The target was a heavy-metal-associated domain-containing protein from Bacillota, possibly just one domain of the full protein. The binding site lay mainly across its β-strands, with neighbouring loops at the edges.

Target sequence: MKKLMIMLGNLNCPTCASKVETALARMDGIGSAKVSFGSGVLNIEYDESKVSEERIKQAINRFGVEVTGIFPGKQG

The binder was a 123-residue nanobody, starting from: QVQLVESGGGLAQAGGSLRLSCAASGRTISDFIDAWFRQPPGKEREFVAAGRLSDGGTYYADSVKGRFTISRDNAKNTVYLQMNSLKPEDTAVYYCAAAEERDDSPYYEFDYWGQGTQVTVSS

Structure prediction before any mutation:
């Protein structure tokens, strides 16, 4: 599985963070998704053969949340 | 115990430049993600820039791309944020933060934060 650390913008409330987590966790191919509301960081693990980075960004954008940066996640 | 201390903040004119420094101490593990966040007046803290030590990768918020550069001096254990073409919208308290690579967590978490340095950009 591939791991990313996604920097989020326009994340205005804890409920918005929970909605993003829930929406991502329901997608086929998502292994885990955790939003840290205080830092605005999404840690995500997903199966590249089942879901694309673009699909993940689209799911985030549906809640009015912006992707402001993508950083390779923890290896190993 | 990792400690982070920011410096280099202050007053700048629009179009000007500032360089922020983040001196780290107590760091015993060489692979960290070092990042800059900022909190504009009356707004939530937002991501600015990040760098991973092990691969030299750098990442920027869209609002600062092409204007800000994150860099590192390993000999001084210090991270820099070069801020060029400053705008009044860049006015904020700037925080450096660090996330260490830990064997016992599947995630990076920014557990270490500085106390912040004020940057004010006037027109």
């Amino acid at each position: 599985m591939k791991k990313l650390m996604i920097m989020l913008g326009n994340l205005n409330c804890p409920t918005c963070a929970s909605k993003v987590e829930t929406a991502l966790a329901r997608m086929d191919g998502i292994g885990s998704a955790k939003v840290s509301f205080g830092s605005g960081v999404l840690n995500i693990e997903y199966d590249e053969s089942k879901v694309s980075e673009e699909r993940i960004k689209q799911a985030i954008n549906r809640f009015g949340v912006e992707v402001t940066g993508i950083f390779p996640g923890k290896q190993g | 115990q990792v400690q982070l201390v920011e410096s280099g903040g202050g007053l700048a004119q629009a179009g000007g430049s500032l360089r922020l420094s983040c001196a780290a101490s107590g760091r015993t593990i060489s692979d960290f993600i070092d990042a800059w966040f900022r909190q504009p007046p009356g707004k939530e803290r937002e991501f600015v820039a990040a760098g991973r030590l092990s691969d030299g990768g750098t990442y920027y918020a869209d609002s600062v791309k092409g204007r800000f550069t994150i860099s590192r001096d390993n000999a001084k254990n210090t991270v820099y944020l070069q801020m060029n073409s400053l705008k009044p919208e860049d006015t904020a308290v700037y925080y450096c933060a660090a996330a260490e690579e830990r064997d016992d967590s599947p995630y990076y978490e920014f557990d270490y934060w500085g106390q912040g340095t004020q940057v004010t950009v006037s027109s």

Numbering is sequential along each chain and follows no antibody scheme. Nothing was measured at the bench: all structures and outcomes here were computed.

The target's strands presented a hydrophobic patch of Met5, Met7, Val41 and Phe71, along with polar residues such as Lys34, Ser36 and Asn43, while Lys74 sat in a loop near the C-terminus. The starting binder's CDR2 rested on target Phe71 and Pro72, and its CDR3 stretched over Met5, Val41, Asn43 and Lys74. Binder Ile33 in CDR1 and Phe47 in the framework also touched the patch. Each design was compared with its parent sequence, the best one so far.

The first design changed tyrosine 59 to leucine in CDR2, where the ring had rested on target Phe71 and Pro72. The replacement left the nanobody about as good a binder in the prediction and was not kept. Leucine held on to Phe71 and traded Pro72 for target Met7 and Gly69, perhaps an even exchange of nonpolar surface.

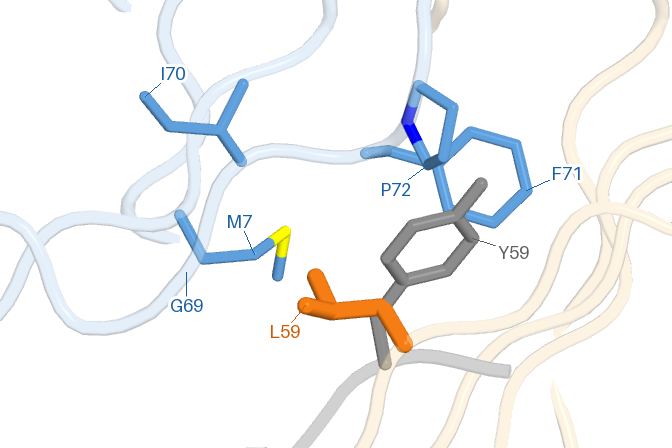
Tyrosine 59 (gray, old) to leucine (orange, new), with target Met7, Gly69, Phe71 and Pro72 in blue. In every panel, a dashed line is a polar contact in that particular model; the text counts only contacts that most of the models share.

The next design combined arginine 52 to tryptophan and glycine 57 to arginine in CDR2 with tyrosine 107 to valine in CDR3. Arg52 had lain against target Phe71 and hydrogen-bonded to the Pro72 backbone, Gly57 had no steady partner, and Tyr107 had touched target Lys34 and Asn43. The predicted binding outlook was negative, so the parent sequence stayed. The binder could not be placed reliably, leaving the cause open.

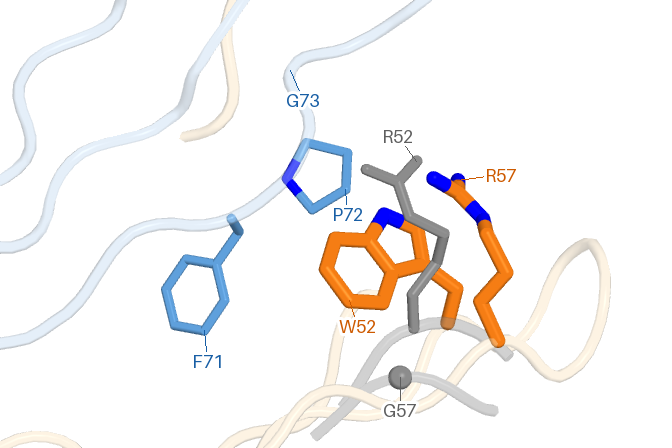
Arginine 52 to tryptophan and glycine 57 to arginine, with target Phe71, Pro72 and Gly73.

Aspartate 34 to methionine in CDR1 came with glutamate 100 to aspartate and tyrosine 107 to phenylalanine in CDR3. Only Tyr107 had steady contacts, with target Lys34 and Asn43. Following these replacements, the binder was expected to bind more tightly, and it became the parent sequence. Met34 made no steady contact, and Phe107 kept only Asn43. The Asp100 backbone now hydrogen-bonded to target Lys74, and binder Asp103 formed a salt bridge with that lysine, while binder Ile33 and Glu101 stopped touching Met5 and Lys74, respectively. CDR3 may have settled better around the positive charge, though no single replacement could be credited.

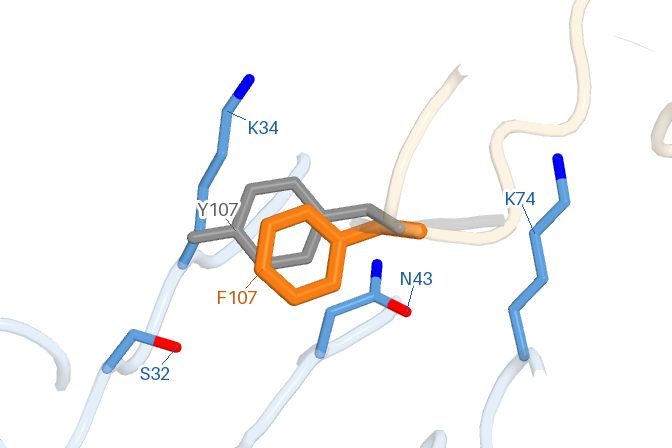
Tyrosine 107 to phenylalanine, with target Ser32, Lys34, Asn43 and Lys74.

CDR3 then received serine 105 to tyrosine, proline 106 to tyrosine and phenylalanine 107 to tyrosine. The Ser105 backbone had bonded to target Lys74, Pro106 had grazed Lys3 and Lys74, and Phe107 had leaned on Asn43. The replacements left a weaker predicted binder and were dropped. The Lys74 bond and Asn43 contact survived, and Tyr106 reached target Gly76, so the contacts did not explain the decline.

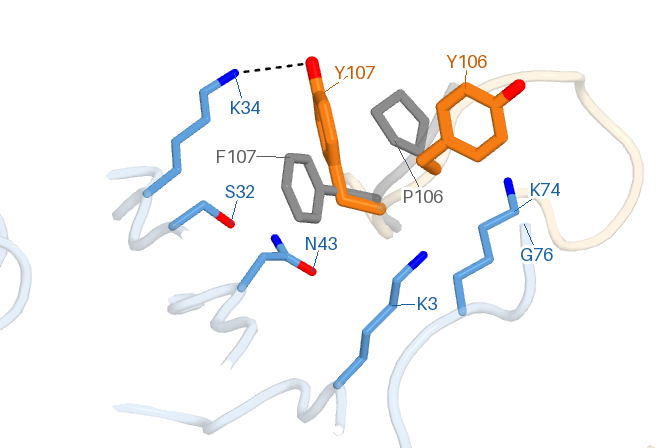
Phenylalanine 107 and proline 106, each to tyrosine, with target Lys3, Asn43, Lys74 and Gly76.

Proline 106 to tyrosine was also tried alone, replacing a residue that only brushed target Lys3 and Lys74. The computed binding outlook was neutral, and proline stayed. Tyr106 lay against target Lys3 and Glu45 and hydrogen-bonded to both. Added contacts need not help: these may merely have offset the cost of displacing water and losing proline's rigidity.

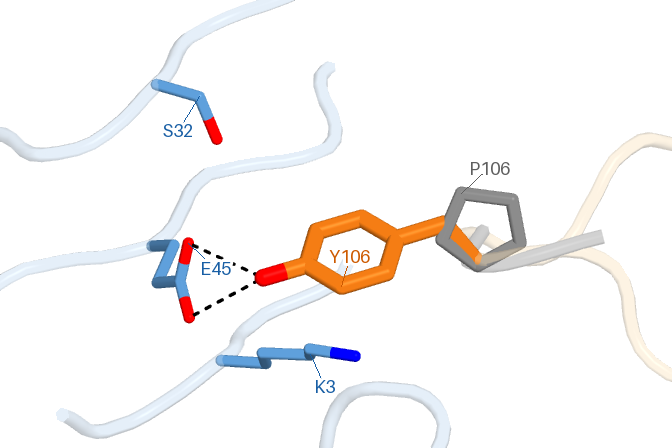
Proline 106 to tyrosine, with target Lys3, Ser32 and Glu45.

Another CDR3 design made aspartate 103 to tyrosine, serine 105 to tyrosine and tyrosine 108 to serine. Asp103 and Ser105 had held target Lys74, while Tyr108 had covered Met5, Gly73 and Lys74 and bonded through its backbone to Asn43. After these changes, the binder was predicted to bind less tightly and was set aside. Ser108 retained only Met5 and Asn43, and Tyr105 scarcely reached Lys74. That lysine lost its salt bridge and its bond from binder Asp100. New backbone bonds to it from binder Tyr103 and Glu101, and the return of Ile33 to target Met5, apparently did not compensate.

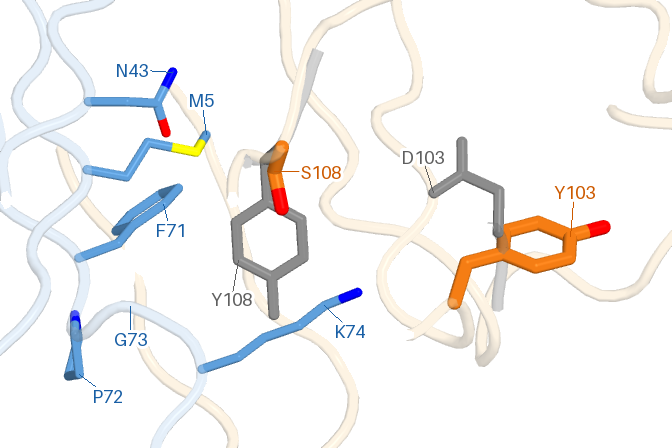
Tyrosine 108 to serine and aspartate 103 to tyrosine, with target Met5, Asn43, Gly73 and Lys74.

Aspartate 103 to glutamine, serine 105 to glutamate and phenylalanine 107 to histidine altered two partners of target Lys74 and one of Asn43. They made the nanobody a weaker binder in the model and were not retained. Glu105 and His107 preserved the earlier contacts, and the backbone of binder Arg102 bonded to Lys74, but Gln103 had no steady partner. The missing salt bridge was a plausible cause.

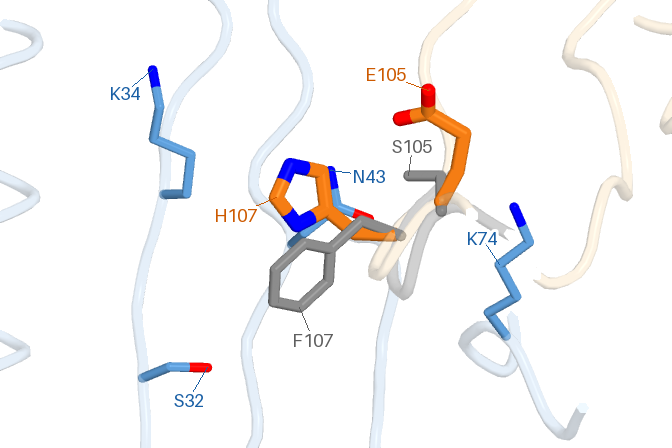
Phenylalanine 107 to histidine and serine 105 to glutamate, with target Lys34, Asn43 and Lys74.

In CDR2, alanine 50 to glutamate joined arginine 52 to glutamine and tyrosine 59 to methionine. All three old residues had touched target Phe71, the latter two also Pro72, and Arg52 had bonded to the Pro72 and Gly73 backbones. The predicted binding outlook was strongly negative, and the parent sequence stood. No dependable arrangement of the complex emerged. A charge beside Phe71 or the loss of the arginine could have been responsible.

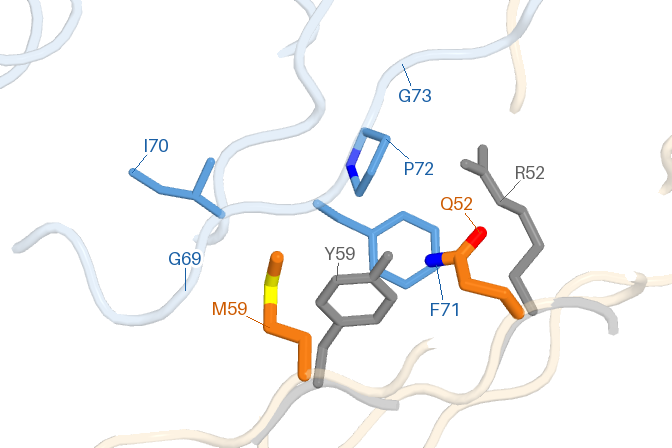
Tyrosine 59 to methionine and arginine 52 to glutamine, laid onto the parent's pose, with target Gly69 through Gly73.

Aspartate 103 to isoleucine changed only the CDR3 residue that paired with the charge of target Lys74. With this replacement, the binder was expected to hold the target less tightly, so aspartate stayed. Ile103 offered the lysine just a backbone hydrogen bond, and the one from binder Asp100 disappeared. This isolated change suggested that the negative charge mattered, perhaps also for holding the loop in shape.

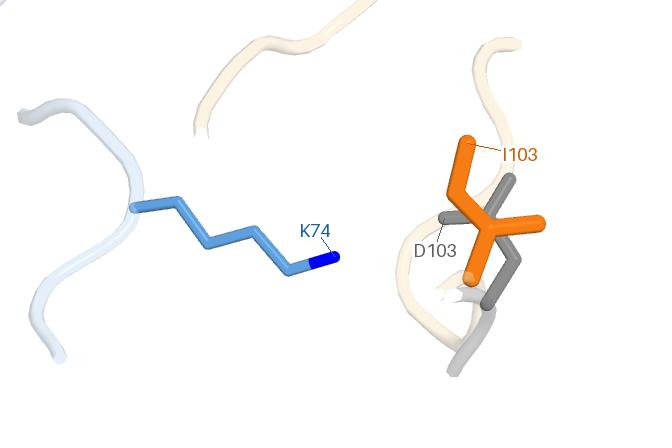
Aspartate 103 to isoleucine, with target Lys74.

Phenylalanine 107 to tyrosine restored a hydroxyl to the CDR3 ring lying on target Asn43. It left an about equally good predicted binder, and phenylalanine remained. Tyr107 kept Asn43 and added a hydrogen bond to target Ser32, evidently of little net value. By inference, the earlier gain owed more to Met34 or Asp100, and the decline with three adjacent tyrosines to Tyr105 or to the combination.

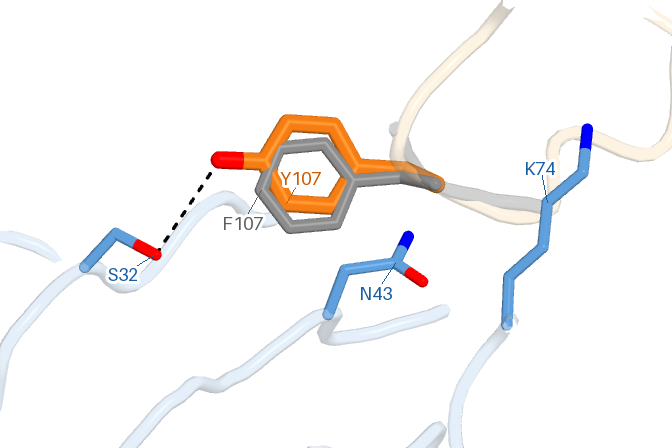
Phenylalanine 107 to tyrosine, with target Ser32, Asn43 and Lys74.

Aspartate 100 to glutamate, serine 105 to valine and proline 106 to threonine followed in CDR3. The first two had made backbone bonds to target Lys74, and the proline had skimmed Lys3 and Lys74. The modelled binding outlook was negative, and the design was dropped. Both bonds vanished, with Val105 only grazing target Lys3 and Thr106 only grazing Asn43 and Glu45. Binder Phe47 and Phe107 picked up target Gly69 and Lys34, respectively, but the looser hold on Lys74 probably outweighed this.

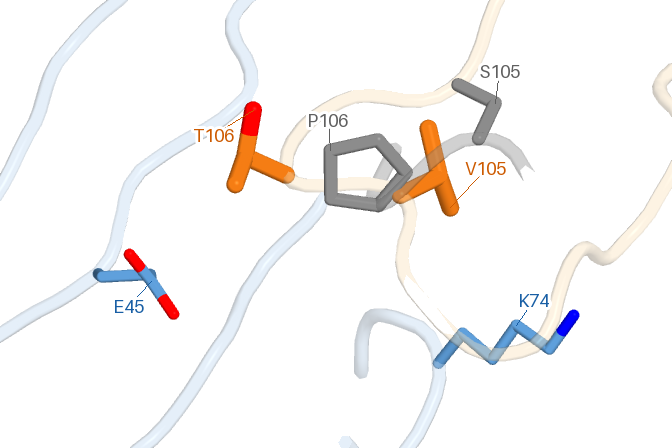
Proline 106 to threonine and serine 105 to valine, with target Glu45 and Lys74.

Tyrosine 59 to leucine was tried again in the current parent sequence, where the ring still rested on target Phe71 and Pro72. Following the replacement, this binder was predicted to bind more tightly, and it became the new parent sequence. Leu59 fitted against target Gly69, Ile70 and Phe71, while binder Ala50 lost touch with Phe71. Leucine now touched Ile70 rather than Met7 and may have sat better along the strand. A replacement that was neutral in one background had helped in another.

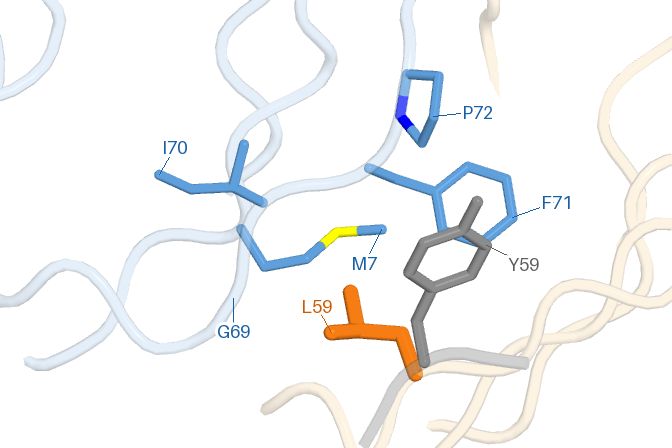
Tyrosine 59 to leucine, with target Met7, Gly69, Ile70, Phe71 and Pro72.

Arginine 52 to isoleucine, aspartate 103 to tryptophan and proline 106 to valine spanned CDR2 and CDR3. Arg52 had touched target Phe71 and Pro72, Asp103 had paired with Lys74, and the Pro106 backbone had by now bonded to Lys3. The replacements left a far weaker predicted binder and were discarded. The model found no trustworthy placement, so losing the salt bridge was only one possible contributor.

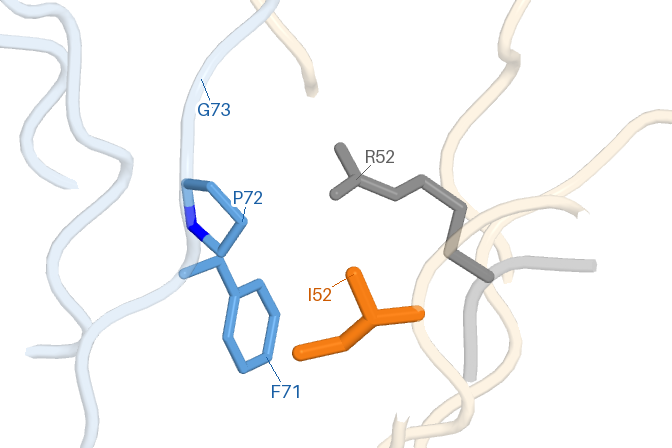
Arginine 52 to isoleucine, with target Phe71, Pro72 and Gly73.

Arginine 52 to aspartate, on its own, shortened the CDR2 side chain lying on target Phe71 and Pro72 and reversed its charge. The computed outlook for binding was negative, and arginine stayed. Asp52 made no lasting contact, although binder Ala50 and Leu53 now met Phe71. Arginine's long chain and flat, positive tip probably suited an aromatic ring and backbone carbonyls better than a short carboxylate did.

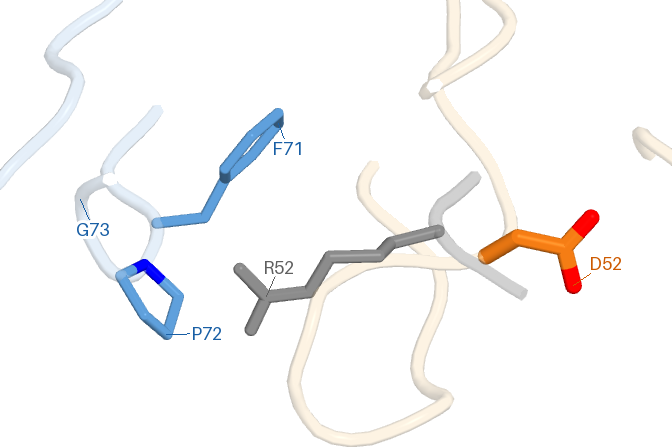
Arginine 52 to aspartate, with target Phe71, Pro72 and Gly73.

Glycine 57 to glutamate and threonine 58 to asparagine in CDR2 accompanied phenylalanine 110 to methionine in CDR3. The first two had hardly reached target Phe71, whereas Phe110 had covered Met5, Met7 and Val41. Afterwards, the binder was expected to bind less tightly, and the parent sequence was kept. Glu57 and Asn58 had no steady partners, Met110 touched only target Ser39, and binder Arg52 lost Pro72. Removing the ring from the hydrophobic patch seemed the likeliest cause, though it was not tested alone.

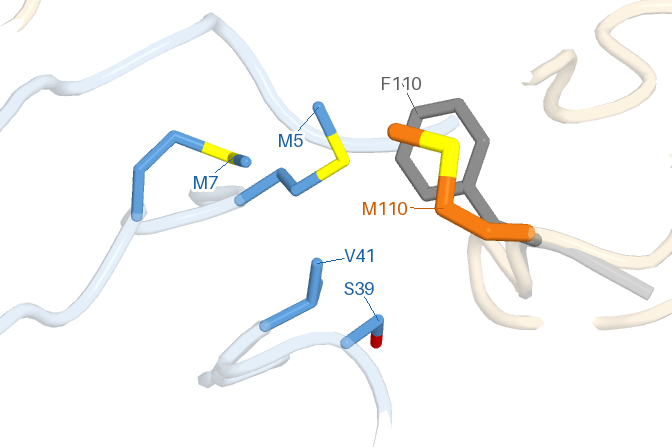
Phenylalanine 110 to methionine, with target Met5, Met7, Ser39 and Val41.

Tyrosine 108 to lysine replaced the CDR3 residue that lay across target Met5, Gly73 and Lys74 and bonded to Asn43. It left the nanobody a much weaker binder in the prediction and was rejected. Lys108 kept only the backbone bond to Asn43. Binder Asp100, Asp103 and Ser105 all lost their bonds to Lys74, although Glu101 now touched it and Ala50 met target Phe71. The ring had probably supported that whole network, and a second positive charge may have repelled the target's lysine.

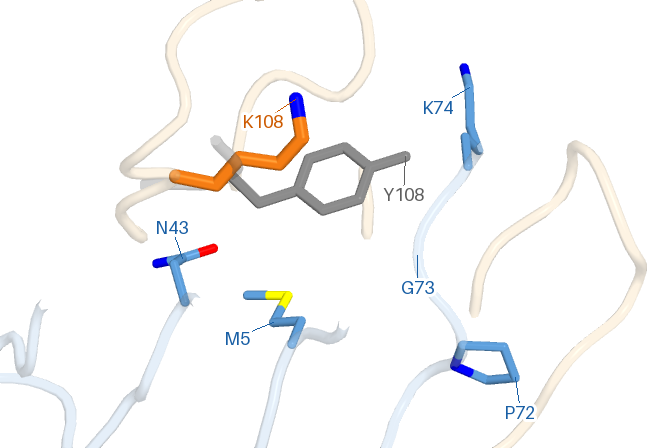
Tyrosine 108 to lysine, with target Met5, Asn43, Gly73 and Lys74.

Alanine 50 to valine enlarged a CDR2 residue that had no steady target contact in the parent sequence. Following this replacement, the binder was predicted to bind far more tightly, and it was carried forward. Val50 reached target Met7 and Phe71, binder Ile33 shifted from Phe71 to Met5, and Arg52 gave up target Pro72. The two added methyl groups probably filled a gap above the hydrophobic patch without burying a polar group.

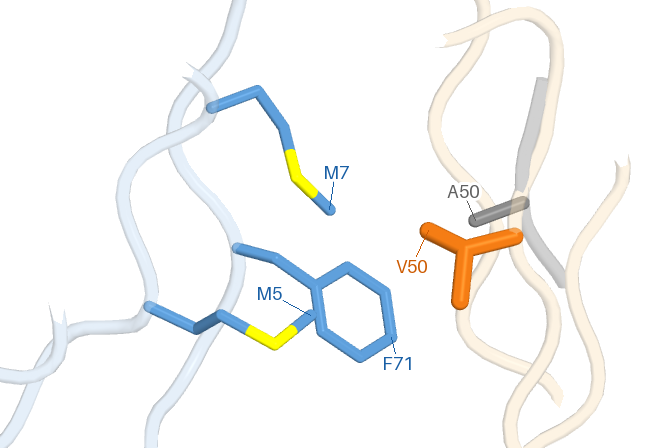
Alanine 50 to valine, with target Met5, Met7 and Phe71.

That design was the best overall, with a confidently modelled interface and far better predicted binding than the start. It carried Met34, Val50, Leu59, Asp100 and Phe107.

Final sequence: QVQLVESGGGLAQAGGSLRLSCAASGRTISDFIMAWFRQPPGKEREFVAVGRLSDGGTLYADSVKGRFTISRDNAKNTVYLQMNSLKPEDTAVYYCAAADERDDSPFYEFDYWGQGTQVTVSS

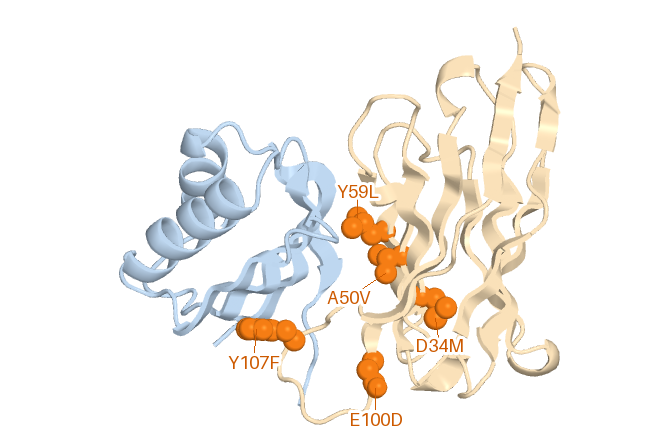
The final complex, with the target in pale blue, the binder in pale orange and side chains that differ from the start as orange spheres.

The predictions favored a binder that covered the target's hydrophobic patch and surrounded its Lys74. On the patch, this meant a compact nonpolar valine at binder position 50, leucine at 59, the long arginine at 52 against target Phe71, and probably an aromatic ring at 110. Around Lys74, it meant tyrosine at binder position 108, a negative charge at 103, and backbone hydrogen bonds from Asp100 and Ser105. Positions 106 and 107 each tolerated tyrosine without benefit. The predictions disfavored aspartate at 52, lysine at 108 and uncharged residues at 103, as well as combined replacements that filled 105 to 107 with tyrosines or put glutamate at 50 while removing Arg52.